Researcher: The target is a VCBS repeat-containing protein from Aliiroseovarius.

Target sequence: MSRFQIVKPVLSASLIGGIASALVMGSAGLSQEGTGQGYGANRSAAFAPALAAYEAELAQDCAAFEKGELHIAPGGLQSVADFNGDGITDPVLDTGVYSCSSMASFNRGTGGRVITVFVSDQTAEQGYQRFEFLGEGKVIVSLGDRAILLLAQHGSGCGRSGAEICFGAYSWSEGAFISLGGEVTPVR

Starting minibinder: MKSFKERVKDLREALKKYEENPTEETKEELLYAALEVGFYYLMYEDEISKEDLEDANEVFKKLKNL

Predicted structure:
Amino acid sequence: MSRFQIVKPVLSASLIGGIASALVMGSAGLSQEGTGQGYGANRSAAFAPALAAYEAELAQDCAAFEKGELHIAPGGLQSVADFNGDGITDPVLDTGVYSCSSMASFNRGTGGRVITVFVSDQTAEQGYQRFEFLGEGKVIVSLGDRAILLLAQHGSGCGRSGAEICFGAYSWSEGAFISLGGEVTPVR
Amino acid sequence: MKSFKERVKDLREALKKYEENPTEETKEELLYAALEVGFYYLMYEDEISKEDLEDANEVFKKLKNL
Repeated sequence: MSRFQIVKPVLSASLIGGIASALVMGSAGLSQEGTGQGYGANRSAAFAPALAAYEAELAQDCAAFEKGELHIAPGGLQSVADFNGDGITDPVLDTGVYSCSSMASFNRGTGGRVITVFVSDQTAEQGYQRFEFLGEGKVIVSLGDRAILLLAQHGSGCGRSGAEICFGAYSWSEGAFISLGGEVTPVR
Repeated sequence: MKSFKERVKDLREALKKYEENPTEETKEELLYAALEVGFYYLMYEDEISKEDLEDANEVFKKLKNL
């Protein structure tokens, strides 16, 4: 699956805990907010139903295969960006915190794990549209009202060996995420 | 390779240039410098001291308020 440039909303039909880390930065920095306890930690009341629905879908998918149990590690959620500029925080979730007892590979692909962005949308059933990326990690950088999603990606996703790291930078424009262009030389 | 501290220094310099002369060119230079810090953090988070990370985040707070 190649989904690097423009990521359309995903409306899924079907489908962690606890760190005392003081290393998480504030809302305007290189933040990793959401590294607290599993369910409920750091989530807003407005986002809670969308997250609960997402996790219920994952739990259902996991249970459907050999009665698997979904396990949720702490962290992974970062709720500091407003990608579409509507004044409502758009959470970014590293789904690597989810594992399924009956599946060795859950919610992962060749290019890494799924990073799900929930962009606020008052017309969506749970108030958010979902956008999915493959990556090895995520960081959010803000420049004024512009939020930028940074992804570390395996080299296989950009025509290099898997030992080489590629970077992607994405911002919101006209209803979708767009690439900011240009490959960045891996940091070595 | 530029260290995290060097990248944050470059970012501060780019910010100063933008504040003194806000053009598309200085804005793009600022963006690039911010991305370089962000990518280093993404790659080497465990190797960045708490002090250096706090220094970087002070700059990112300024960027958000532009």

Modeller: All structures and binding effects here are computed, and would need confirming by experiment.

Researcher: Does Leu63Pro make the starting design a better binder?

Modeller: No, a worse one, by prediction. The binder's Leu63, in helix 3, rests on target Leu143 and makes a backbone hydrogen bond with Gly144. With proline there is no reliable pose, perhaps because it distorts the helix presenting that backbone.

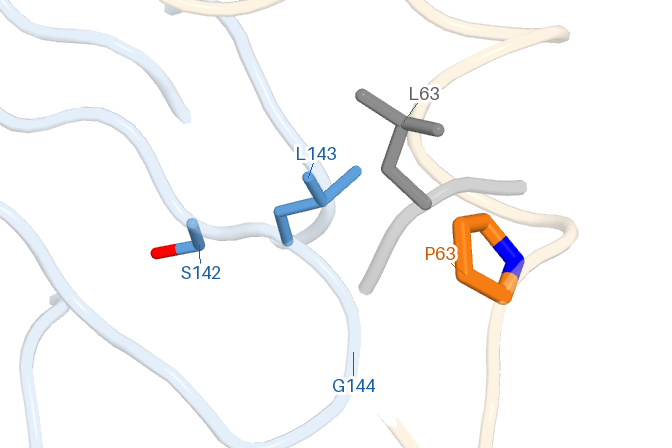
Leu63Pro near target Leu143 and Gly144, with the old side chain gray, the new one orange and target residues blue. The close-ups each come from a single predicted structure, whose polar contacts are dashed; the text counts only contacts that most of the models share.

Researcher: What does Leu35Arg do to affinity?

Modeller: It reduces predicted affinity. Leu35, in helix 2, lies against the target's strand residues Ile148 and Leu150. Arginine instead meets Ala169 and hydrogen-bonds to Leu180's backbone. The binder shifts and gains salt bridges, but its Glu36 nears target Glu183. The new polar contacts apparently cannot repay the lost hydrophobic packing.

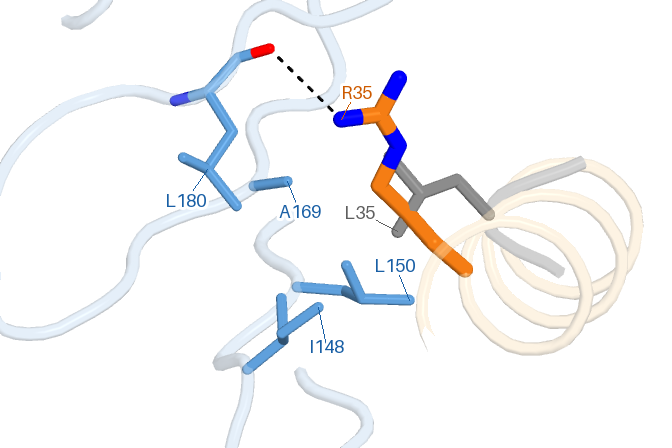
Leu35Arg with target Ile148, Leu150, Ala169 and Leu180.

Researcher: Describe the change in predicted affinity from Met43Arg + Tyr44Gln.

Modeller: It falls sharply. In helix 2, Met43 touches target Phe167, while Tyr44 packs against target Val187 and hydrogen-bonds to its backbone. The variant has no dependable placement, and this round cannot separate the two substitutions.

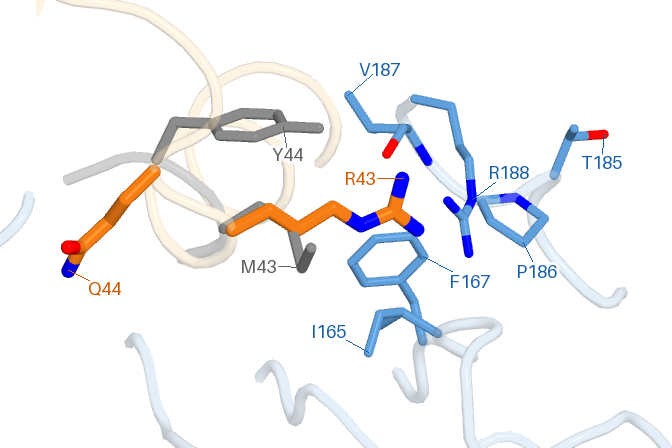
Met43Arg + Tyr44Gln laid onto the earlier pose, near target Phe167 and Val187.

Researcher: Would ordering Leu42Trp give me a better binder?

Modeller: No, a much worse one is expected. The binder's Leu42 nestles among target strand residues Gly137 to Val139 and Leu150 to Ala152. Tryptophan is probably too bulky for that niche, and no convincing complex emerges.

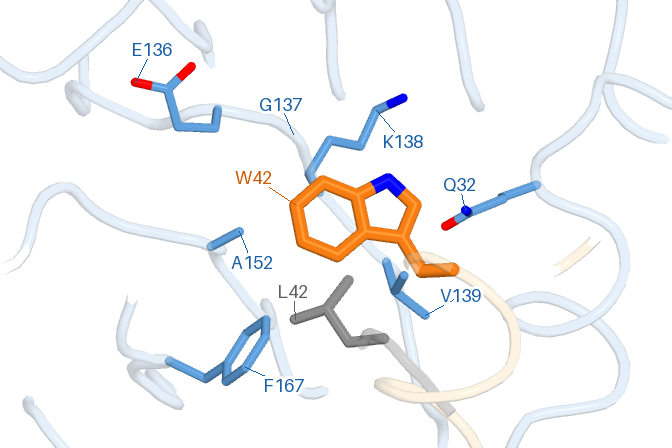
Leu42Trp among target Gly137, Lys138, Val139 and Ala152.

Researcher: What does Gly38Phe do to binding?

Modeller: It greatly weakens predicted binding. Gly38, in helix 2, only grazes target Leu30, Val139, Val141 and Leu150. Phenylalanine leaves the pose uncertain, suggesting the helix lies too close to the target here to admit a ring.

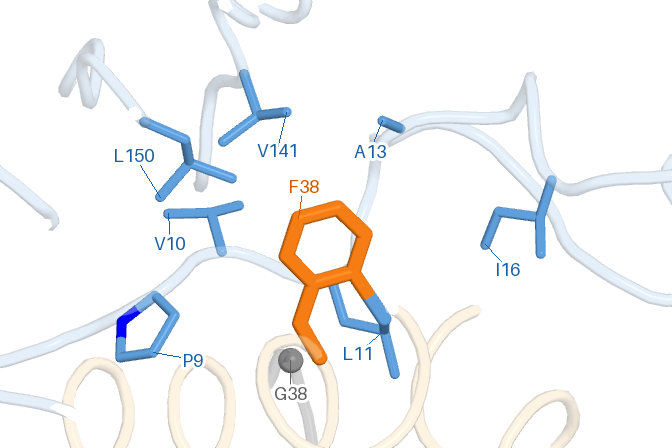
Gly38Phe near target Val141 and Leu150.

Researcher: Characterise the binding outcome of Lys27Tyr.

Modeller: Improved binding is predicted. Lys27, in helix 2, hardly reaches target Leu143. Tyrosine packs against it and hydrogen-bonds to target Arg146, a pairing that plausibly suits a ring with a polar tip. The binder shifts, giving up contacts with target Val184 and Val187. This becomes the current lead.

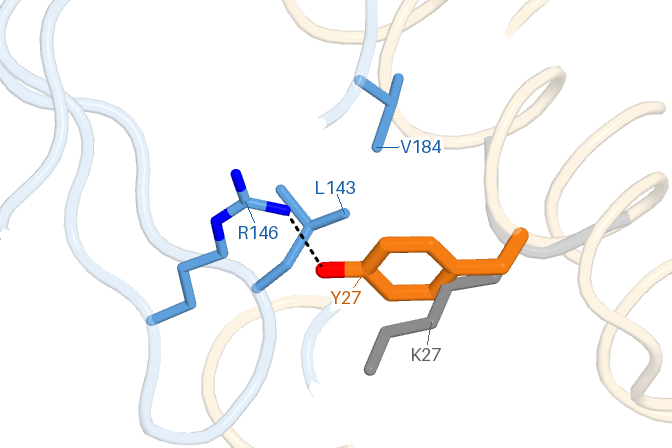
Lys27Tyr near target Leu143 and Arg146, with the old binder laid onto the new pose.

Researcher: Does Tyr32Ala + Leu35Asp improve on the current lead?

Modeller: No, it is predicted to be far worse. The binder's Tyr32 only brushes target Glu183, whereas Leu35 covers Ile148 and Leu150. No trustworthy pose remains. A charge on that hydrophobic patch is the likelier culprit, as with arginine, though the alanine may contribute.

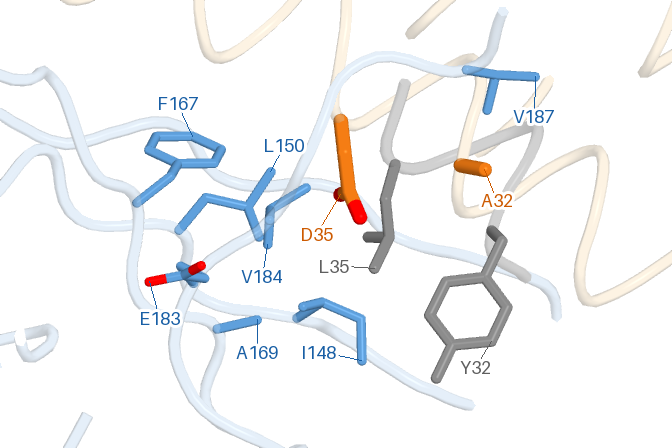
Tyr32Ala + Leu35Asp near target Ile148, Leu150 and Glu183.

Researcher: What does Leu35Phe + Phe39Val do to affinity?

Modeller: It reduces it greatly in the model. Position 35 trades target Ile148 for Phe167, keeping Leu150. Phe39, a helical turn along, spanned target Leu150, Phe167 and Gly168, but valine makes no lasting contact. The binder moves, and its Leu42 loses target Leu151 and Ala152. A ring at 35 seemingly cannot replace the one at 39, though neither substitution is isolated.

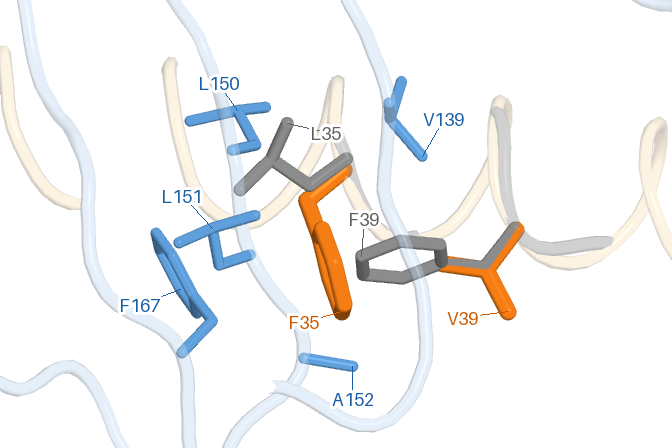
Leu35Phe + Phe39Val near target Leu150 and Phe167, with the old binder laid onto the new pose.

Researcher: How does predicted affinity change with Leu31Ile?

Modeller: It falls steeply. Either side chain at this helix 2 position touches target Leu143, but the pose shifts and the binder's Tyr27 loses its packing there, while contacts with target Val184 and Val187 return. Isoleucine's branch beside the backbone may fit poorly, but the contacts hardly explain so large a drop.

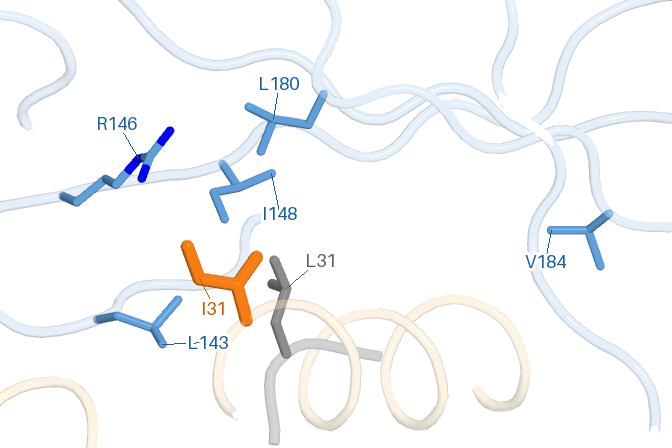
Leu31Ile near target Leu143, Arg146 and Ile148.

Researcher: Would ordering Leu31Arg give me a better binder?

Modeller: No, a worse one is predicted. Arginine keeps leucine's contact with target Leu143 and adds Ile148 as the binder shifts. Its long stem can pack, but its charge may be unwelcome among hydrophobic residues and near target Arg146.

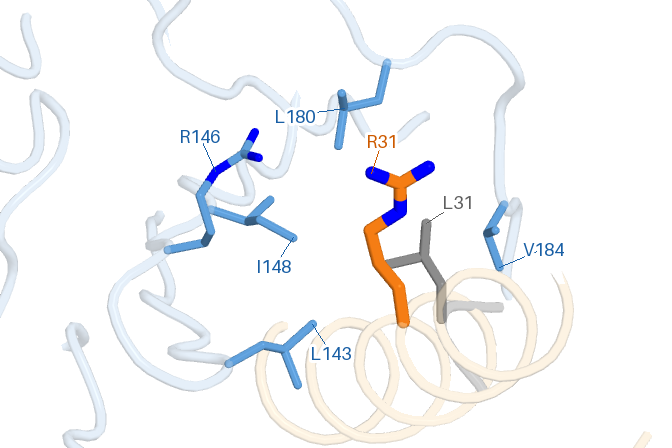
Leu31Arg near target Leu143, Arg146 and Ile148.

Researcher: What does Met43Arg + Phe60Met do to binding?

Modeller: It strengthens predicted binding. Arg43 keeps methionine's contact with target Phe167 but drops Ile165. Met60, in helix 3, meets target Leu30 and Val141, as phenylalanine did. The pose adjusts, bringing the binder's Phe39 onto target Ala169. Neither substitution can claim the gain alone, and both join the current lead. Arginine's acceptance here casts suspicion on Tyr44Gln in the third round, although the surrounding design differs.

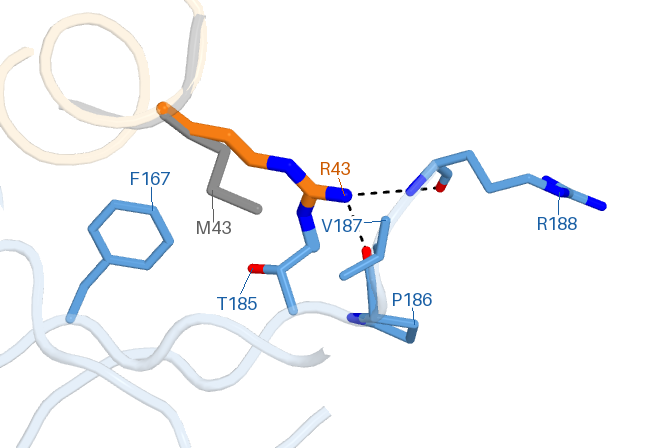
Met43Arg near target Phe167, with the old binder laid onto the new pose.

Researcher: Characterise the binding outcome of Ala34Leu.

Modeller: Improved binding, as modelled. Ala34, in helix 2, scarcely touches target Val141 and Leu143. Leucine settles against Val141, probably filling a hydrophobic gap. The binder's Phe4 now reaches target Leu30 and its Leu31 reaches Leu180, although Leu35 leaves target Ile148 and Lys64 loses a hydrogen bond to target Val80. The current lead keeps this substitution.

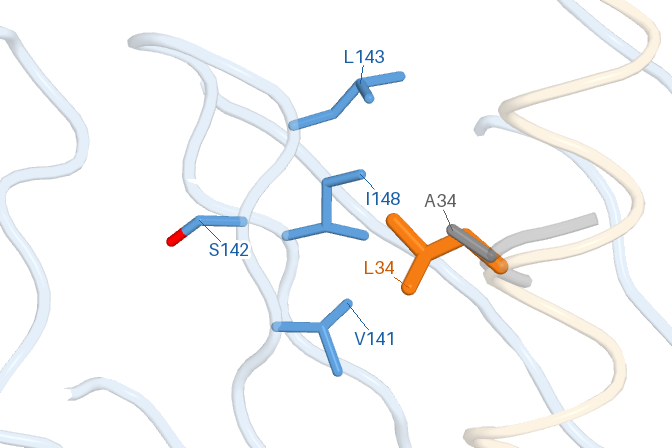
Ala34Leu near target Val141, Leu143 and Ile148.

Researcher: Does Phe39Tyr + Leu42His make it a better binder?

Modeller: No, a far worse one is expected. The binder's Phe39 now lies across target Leu150, Phe167 to Ala169, Gly182 and Glu183, with Leu42 in its niche alongside. The variant finds no credible pose. Both substitutions bring polar groups into close packing, so either could be responsible.

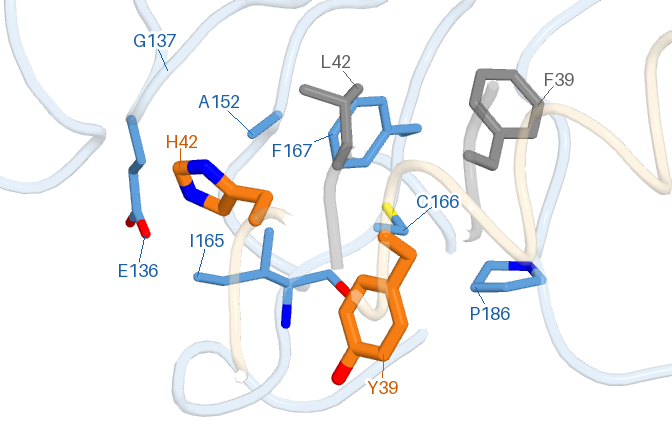
Phe39Tyr + Leu42His near target Gly137, Ala152 and Phe167.

Researcher: What does Phe4Met + Leu42Phe do to affinity?

Modeller: It lowers predicted affinity severely. Phe4, in helix 1, rests on target Leu30, and Leu42 fits against target Val139, Leu150 and their neighbours. The binder can no longer be placed with confidence. Every ring tried at 42 accompanies a large loss, suggesting a shape mismatch, but Phe4Met may share the blame.

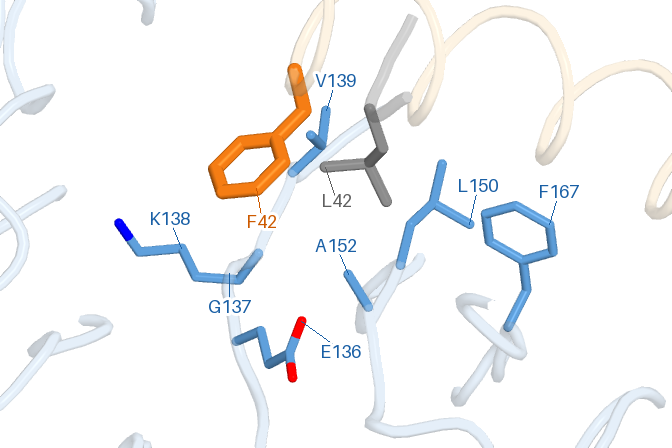
Leu42Phe among target Val139, Leu150 and Phe167.

Researcher: Describe the change in predicted affinity from Phe4Glu.

Modeller: It falls sharply. A carboxylate replaces the ring that touches Leu30 in the target's loop, and no well-defined pose results. Phenylalanine probably shields that leucine, and might also steady the binder's own fold.

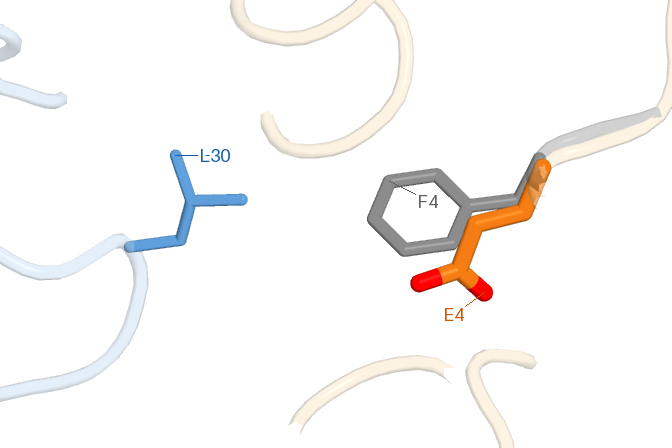
Phe4Glu laid onto the earlier pose, near target Leu30.

Researcher: Which design is best overall?

Modeller: The one carrying Lys27Tyr + Ala34Leu + Met43Arg + Phe60Met. It is predicted to bind far better than the start, with a confidently modelled interface.

Final sequence: MKSFKERVKDLREALKKYEENPTEETYEELLYALLEVGFYYLRYEDEISKEDLEDANEVMKKLKNL

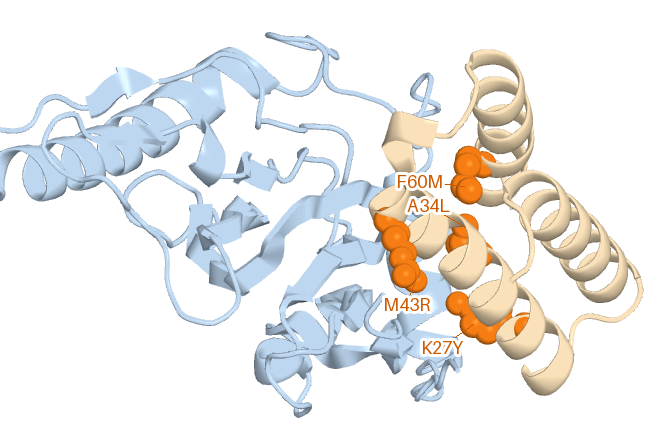
The final complex, with the target pale blue, the binder pale orange and substituted side chains as orange spheres.

Researcher: What does this target want from a binder?

Modeller: The predictions favor a largely hydrophobic helix 2 laid across the target's strands. On the binder, that means leucines at 31, 34, 35 and 42, phenylalanine at 39, glycine's small size at 38, and a tyrosine at 27 reaching target Leu143 and Arg146. Arg43 and Met60 are favored as a pair.

Target Leu30 is held by the binder's Phe4, Leu53 and Met60, while Tyr41 and Asn57 hydrogen-bond to its backbone, though Tyr41, Leu53 and Asn57 are never varied.

The predictions argue against charges at binder positions 4, 31 and 35, rings at 38 and 42, isoleucine at 31 and proline at 63. Added bulk seems to pay where there is a gap to fill, as at 34, and to cost where the fit is already close.